The binder covers a patch of the target built from helices and the loops beside them, where aromatic and aliphatic side chains lie among charged ones. The target is a nucleotidyltransferase domain-containing protein from Atribacteria, possibly just one domain of it, and the binder is a nanobody of 124 residues.

Target sequence: MTKTAKDLTQEELKKFKESYRQRIIQQDLNLKKRFDEAWRVAQEAAQVLYKNYQATKVQVFGSLLDRSRFHLWSDIDLAVWGIPDDIYLRAYGAMIDFHPHFKIDLINPYDCSPLLREIIQKEGVEIK

Starting nanobody: QVQLQESGGGLVQAGESLRLSCAASGGTYDVYLMGWFRQAPGKEREFVASINLPAGLTYAMDFVKGRFTISRDNSKNTLYLQMNSLKPEDTAVYYCAAGRTLRRIKSAESYNYWGQGTQVTVSS

Folding the sequences together gives this model.
């Protein structure tokens, strides 16, 4: 005599639903912590750009401006002004290797589409 | 739902200081931007200052820069506006606001929650 599939499914469903709910809660908590850490990393990266690469302005844009658009694989999007052409690639390389858990996408507003440049101007948040 | 309550407004003479407070309560988990707006009689509501909560970054408009300082006490979930060297043109209702986005920090549309306002009157 086997238990009916309905009896096992009902109790197993209750346990799976509770386990799933706990995972969703924990995933959201982890993502919030990652969002807050991403802002710290962005500030540290901006300081390196100012101190070591002669940046005159650094802005955050993209999903870091909106927690609801931020997910586990979101990049840190930085726009930068004032870095001399002859050292820009070194700054870019430093940002690629800046942090083991966050990908920093460094954008030169003078070397991107006019549409992206306008978005950066309109929405960018300066880090000082 | 987030509820904001301002306090600390009043009547002062030019050159004096006031400190506005804004107590935040309710579901503040997803609030990432807080700020102050003001509205003088017959004028549109205007942005004064904001703080980016994840980073602690502050911004203030040039017309108050050096005189007003925005700050936050995380332990009390309270936003402050320290207003020094007050001028008659600072006379307005001051509103505390909170937002779920860090985009367009000067735009009232970026702020989802608003307090009732507190009156600041600066006489000569």

Every structure and outcome here is a computer model's prediction, presumably a reasonable guess but never a measurement. Residues are numbered sequentially along each chain, not by an antibody scheme. Each candidate makes one or two swaps in the template, the best nanobody so far, and is compared with it.

## Candidate 1: L102R

In CDR3, L102 packs against the target's W39 and L65, and its backbone hydrogen-bonds to that of L65. With arginine here, the candidate is far inferior by the score and is discarded.

The model finds no reliable way to place this nanobody. A long, charged side chain probably suits this hydrophobic spot poorly.

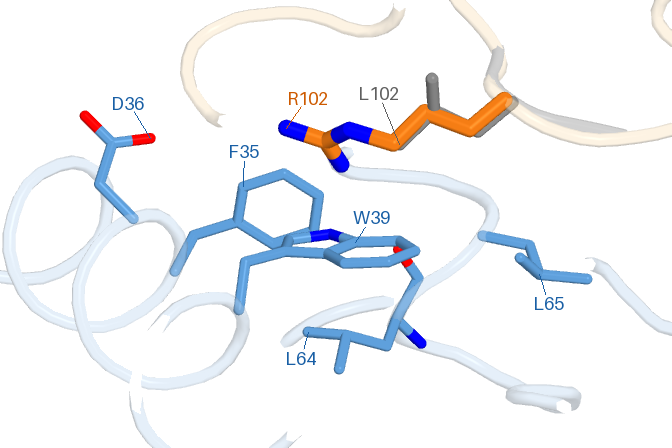
L102R laid onto the earlier design's pose, with the old side chain in gray, the new one in orange and target residues F35, D36, W39, L64 and L65 in blue. Dashes in these pictures mark polar contacts in a single prediction; only those that persist from model to model count as bonds in the text.

## Candidate 2: G56N and N112D

Neither G56 in CDR2 nor N112 in CDR3 keeps a steady contact with the target. Swapping both leaves the score about level, and the template stands.

The new residues make no lasting contact either, so the interface appears to gain and lose little.

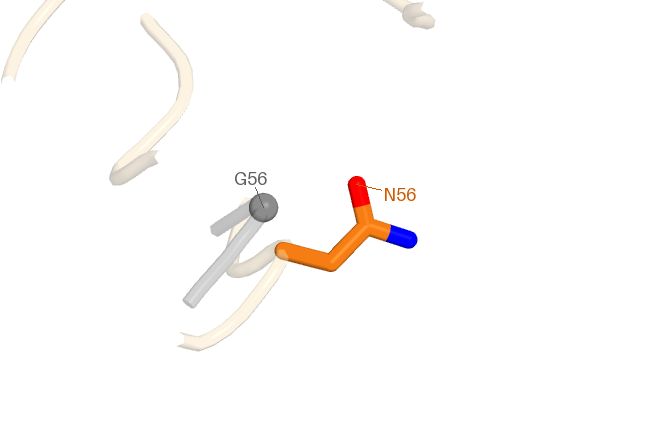
G56N, with no target residue near enough to be drawn.

## Candidate 3: R103K

R103 in CDR3 rests on the target's L65 and forms a salt bridge with E123, while sitting near the like charge of R69. Lysine is comparable by the score, so arginine stays.

K103 packs against L65 and E123 and remains near R69, but lacks the salt bridge. That pairing seems to add little.

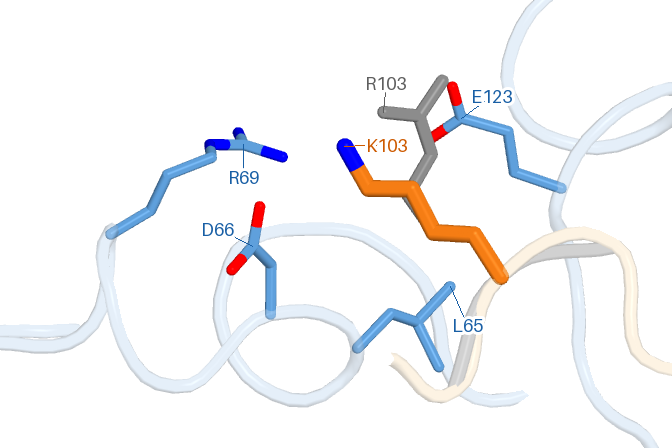
R103K with target residues L65, D66, R69 and E123.

## Candidate 4: L102Y

Tyrosine now replaces the leucine that lies against the target's W39 and L65. By the score, the result is far inferior, and the template keeps L102.

No dependable pose emerges. Tyrosine offers plenty of nonpolar surface, but its rigid ring and polar tip may not fit where leucine does. Shape appears to matter along with hydrophobicity.

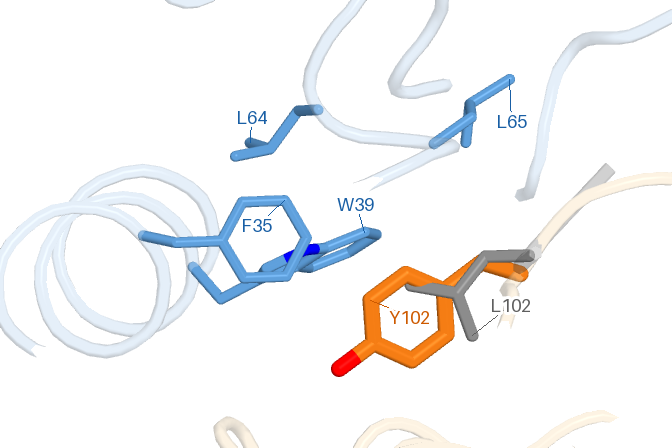
L102Y with target residues F35, W39, L64 and L65.

## Candidate 5: Y29E

Y29 in CDR1 hydrogen-bonds to the target's D28, packs against L29 and K32, and makes a backbone hydrogen bond to K32. The glutamate candidate is inferior by the score and is set aside.

Its placement on the target is uncertain. Glutamate might pair with K32, but it removes a flat ring and could bring negative charge close to D28, and either may explain the decline.

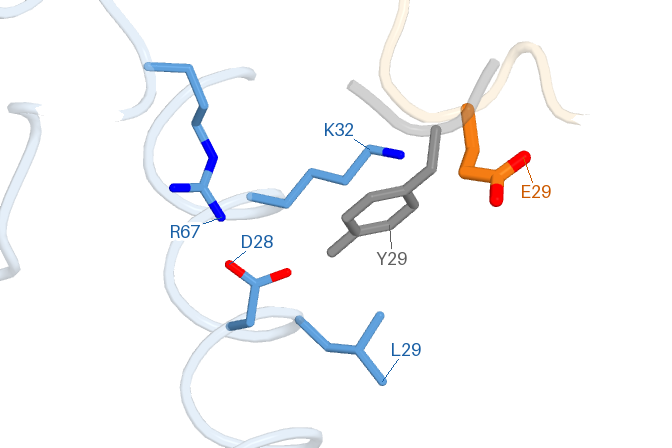
Y29E with target residues D28, L29, K32 and R67.

## Candidate 6: I105L

I105 in CDR3 has no steady partner on the target. Changing it to its isomer leucine gives a candidate that is superior by the score and becomes the template.

L105 packs against the target's V125, and the nanobody's Y59 gains a hydrogen bond to the backbone of target E126. Leucine branches farther from the backbone than isoleucine, which may let the loop settle differently. The new contacts alone do not establish the cause of the gain.

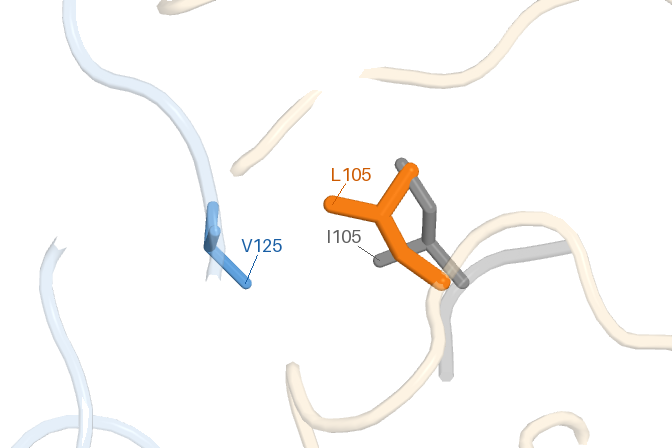
I105L with target residue V125.

## Candidate 7: A55V

In the template, A55 of CDR2 touches the target's W39 and Q43. Valine proves superior by the score and is carried forward.

V55 keeps both contacts and also reaches R40. Its two extra carbons probably fill space along this helix, where the tryptophan ring and the aliphatic stems of arginine and glutamine all offer packing surface.

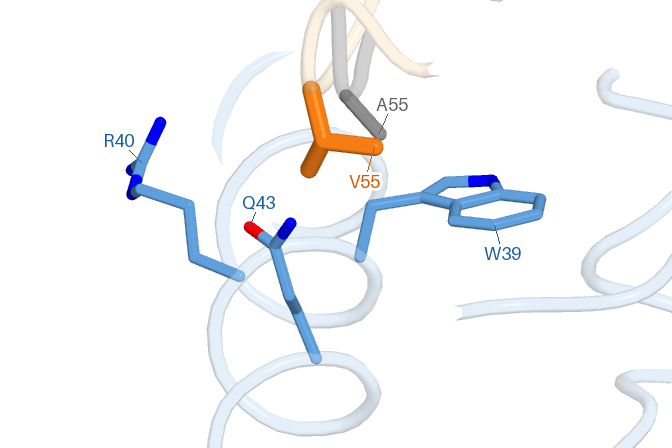
A55V with target residues W39, R40 and Q43.

## Candidate 8: L57Q and T101V

L57 in CDR2 lies against the target's I127, and T101 in CDR3 hydrogen-bonds to the backbone of target L65. Together the swaps are superior by the score, and both enter the template.

Q57 packs against the target's K128 and hydrogen-bonds to its backbone. V101 gives up threonine's hydrogen bond and packs against D66. An amide is a plausible partner for exposed loop backbone, but the gain cannot be assigned to either swap alone.

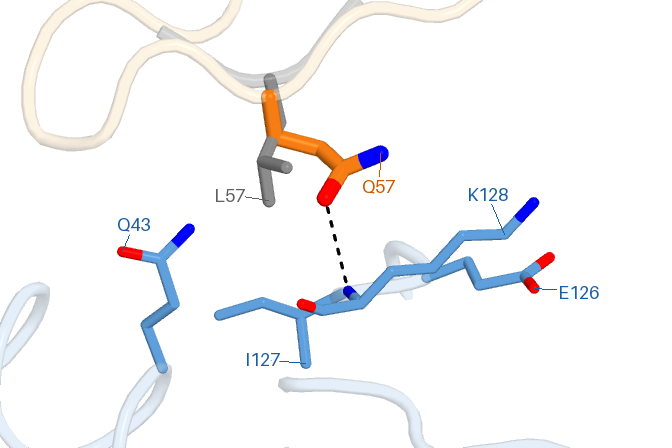
L57Q with target residues Q43, E126, I127 and K128.

## Candidate 9: V55I and Y59N

Both swaps fall in CDR2. V55 contacts the target's W39, R40 and Q43, while Y59 packs against V125 and hydrogen-bonds to the backbone of E126. The score rates this pair superior, making it the new template.

I55 extends its packing to the target's I127. N59 has no steady contact, but the nanobody's Q57 now bonds to the E126 backbone. Fuller packing or the rearranged hydrogen bonds could be responsible, and this candidate does not separate them.

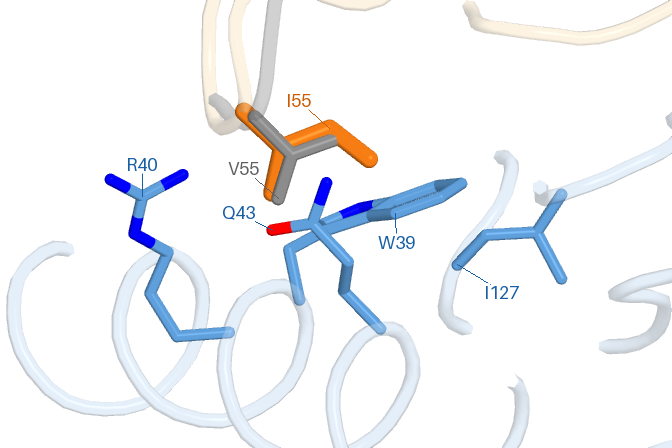
V55I with target residues W39, R40, Q43 and I127.

## Candidate 10: I55V

I55, which touches the target's W39, R40, Q43 and I127, returns to valine while N59 stays. This candidate is inferior by the score, so isoleucine is retained.

V55 keeps the three helix contacts but falls short of I127. Because only one residue changes, the comparison shows that isoleucine contributes in its own right, probably by filling the space more completely.

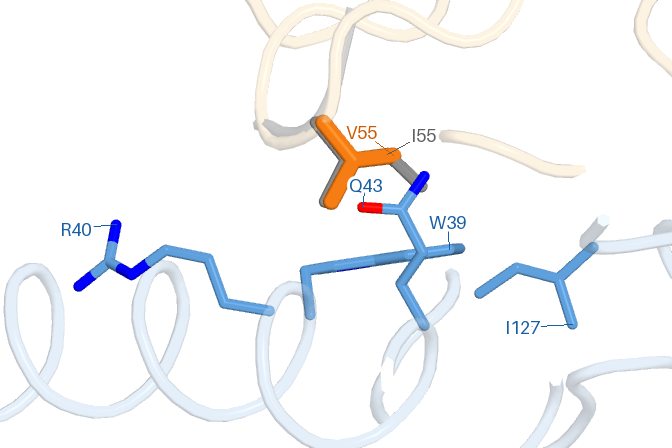
I55V with target residues W39, R40, Q43 and I127.

## Candidate 11: L105H

Histidine takes the place of L105, which packs against the target's V125. The score barely moves, and leucine remains in the template.

H105 makes no steady contact, and the nanobody's I55 loses touch with target I127. Neither contact therefore looks essential by itself. The earlier benefit of I105L may have come from removing isoleucine's β-branch, or may depend on the surrounding sequence.

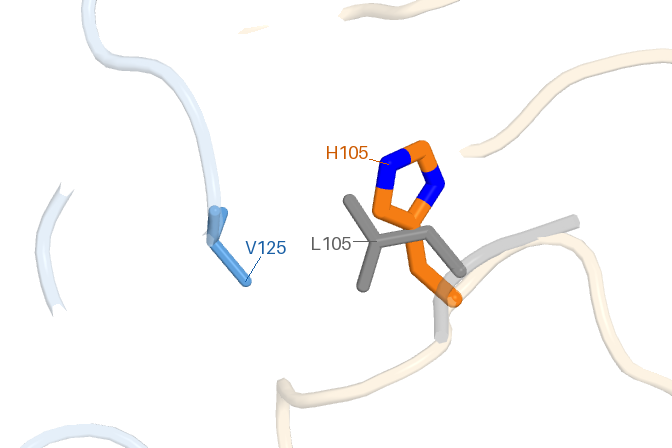
L105H with target residue V125.

## Candidate 12: P54G and R103V

P54 in CDR2 lies against the target's W39. In this template, R103 packs against L65 and E123, forms a salt bridge with D66 and is still near R69. The double swap comes out far inferior by the score and is dropped.

G54 has no steady contact, while V103 keeps the packing without the salt bridge. Elsewhere in the nanobody, I55 loses target R40 and Y29 gains packing on D28. Glycine may both uncover W39 and loosen CDR2, although valine could share the responsibility.

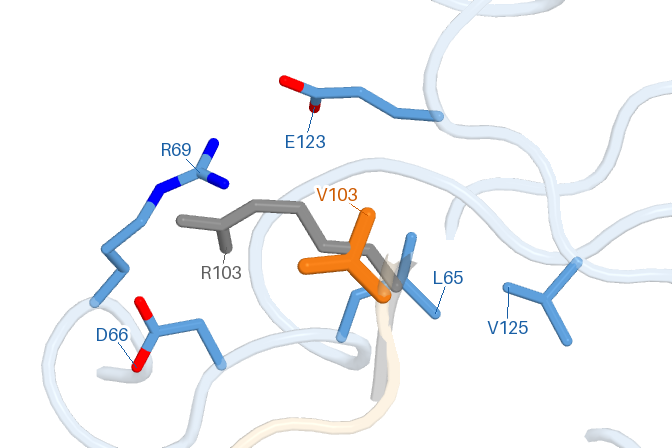
R103V with target residues L65, D66, R69, E123 and V125.

## Candidate 13: Y29Q and N52K

Y29 hydrogen-bonds to the side chain and backbone of target D28 and keeps its contacts with L29 and K32. N52 in CDR2 only grazes W39. By the score, the candidate is far inferior, leaving the template unchanged.

Q29 retains just a faint contact with K32. K52 packs against the target's W39 and V125 and bonds to the E126 backbone, while the nanobody's Q57 loses its own bond there. Removing the ring, crowding CDR2 with lysine, or both may do the damage. New contacts evidently do not guarantee a better prediction.

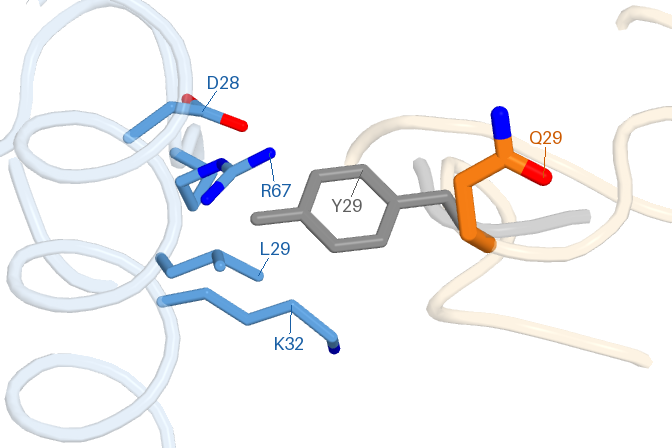
Y29Q with target residues D28, L29, K32 and R67.

## Candidate 14: L102G and R103K

L102 packs against the target's W39 and L65 and shares a backbone hydrogen bond with L65. Its neighbor R103 touches L65 and E123 and pairs with D66. Changing both is far inferior by the score, and neither swap is kept.

G102 preserves the backbone bond but has no side chain to pack. K103 keeps its packing and pairs with E123 instead, and the nanobody's Y32 loses a hydrogen bond to target K32. Since R103K alone made little difference in an earlier template, the missing leucine is the likelier cause.

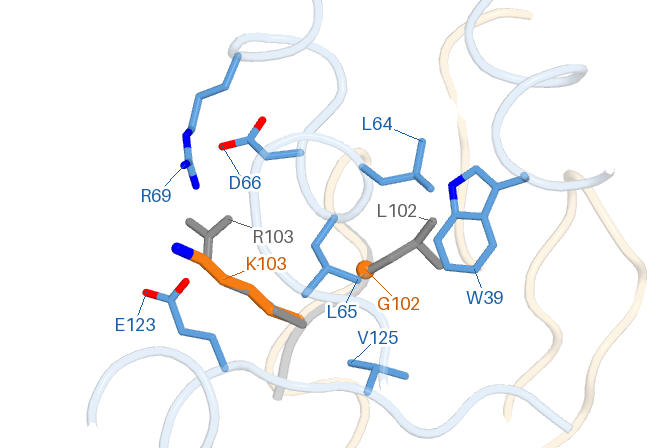
R103K and L102G with target residues W39, L64, L65, D66, R69, E123 and V125.

## Candidate 15: I55A

Alanine, the starting residue, replaces I55 and its packing against the target's W39, R40, Q43 and I127. The outcome is far inferior by the score, and I55 stays.

A55 merely brushes W39 and Q43, and the nanobody's Q57 loses its bond to the backbone of target E126. Isoleucine now ranks above valine and well above alanine, suggesting that nonpolar bulk here helps seat CDR2.

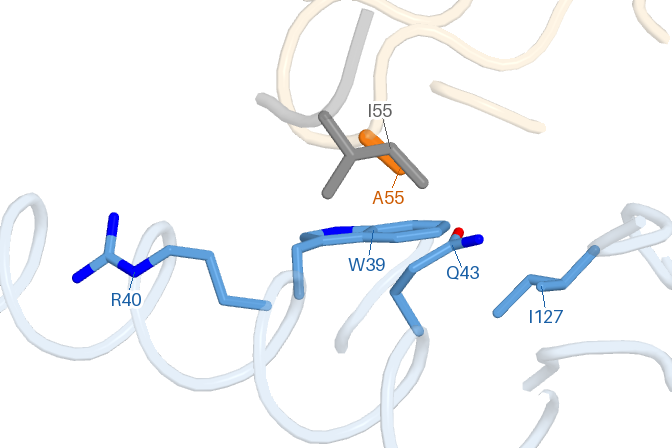
I55A with target residues W39, R40, Q43 and I127.

## Candidate 16: R103S

Serine replaces R103, which contacts the target's L65 and E123 and forms a salt bridge with D66 near R69. The two designs are roughly equal by the score, so the template holds.

S103 touches only L65, and the nanobody's Y29 gains packing on target D28. Arginine's attraction to the acidic residues may be offset by repulsion from R69. This tolerance also points toward P54G in candidate 12, though valine at 103 has not been tested alone.

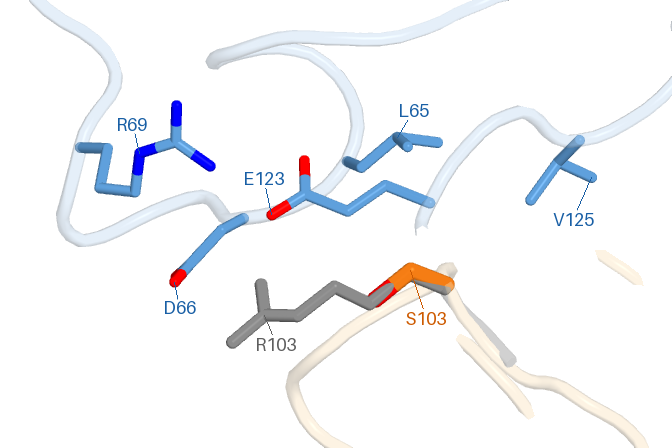
R103S with target residues L65, D66, R69, E123 and V125.

## Candidate 17: D30N

D30 in CDR1 makes only glancing contact with the target's R67. With asparagine, the score is essentially unchanged, and the swap is not adopted.

N30 touches R67 just as lightly. The negative charge apparently contributes little, a reminder that nearby opposite charges need not form a useful pair.

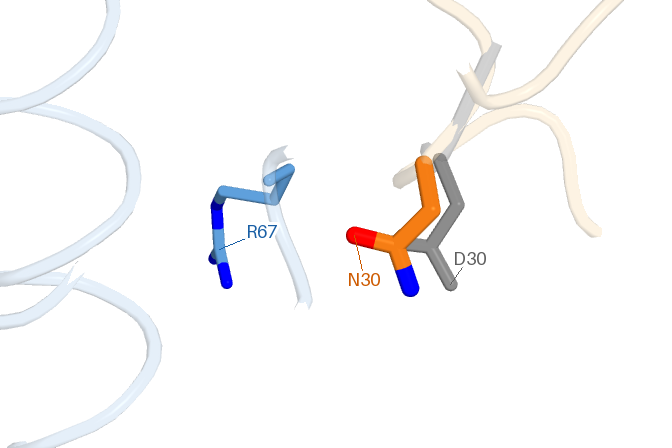
D30N with target residue R67.

## Candidate 18: Y29H

Histidine replaces Y29, which hydrogen-bonds to the target's D28 and K32 and packs against L29 and K32. The candidate is on a par with the template by the score, and tyrosine stays.

H29 keeps only the packing against K32, so tyrosine's hydrogen bonds appear dispensable. Given the decline with glutamate, a flat ring lying along the lysine's stem may be what counts.

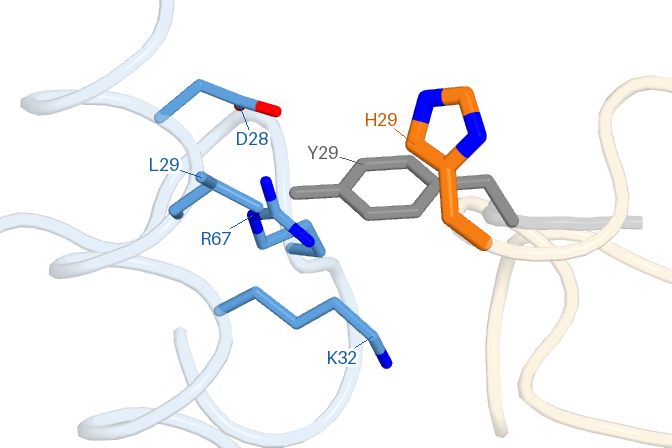
Y29H with target residues D28, L29, K32 and R67.

## The final design

The best design is candidate 9, which carries A55I, L57Q, Y59N, T101V and I105L relative to the start. It is far superior to the starting nanobody by the score, and its interface is predicted with confidence.

Final nanobody: QVQLQESGGGLVQAGESLRLSCAASGGTYDVYLMGWFRQAPGKEREFVASINLPIGQTNAMDFVKGRFTISRDNSKNTLYLQMNSLKPEDTAVYYCAAGRVLRRLKSAESYNYWGQGTQVTVSS

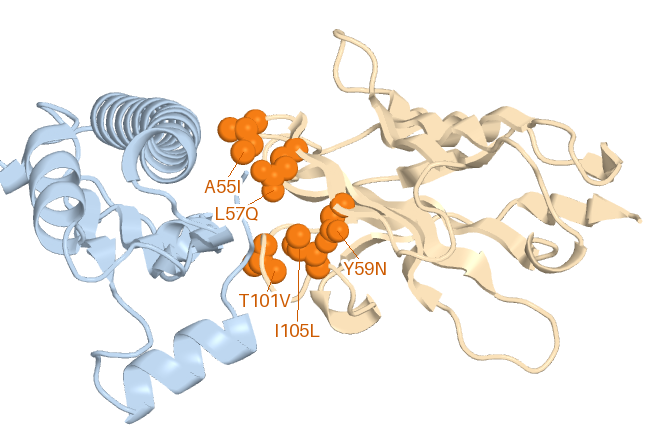
The whole final complex, with the target in pale blue, the binder in pale orange and the side chains that differ from the start as orange spheres.

## What this target wants from a binder

The predictions favor well-fitted nonpolar packing around the target's W39. The nanobody's L102 covers W39 and L65, and I55 fills the space along W39, R40 and Q43. P54 also lies against W39 and seems worth keeping, although it was changed only as part of a pair.

At nanobody position 29, the model favors an aromatic ring against target K32, with tyrosine and histidine performing alike. The nanobody's Y32 contacts target K32, F35 and R67 but was never varied. Q57, which bonds to the backbone of target E126 and K128, and V101, which packs against D66, are favored as a pair.

Binder positions 30, 56, 103 and 112 tolerate several swaps, and no salt bridge at 103 appears necessary. Position 105 fares better with leucine than isoleucine and also accepts histidine.

For stronger predicted binding, avoid arginine, tyrosine and probably glycine at 102, smaller side chains at 55, and glutamate at 29. The pairs P54G with R103V and Y29Q with N52K are also strongly disfavored.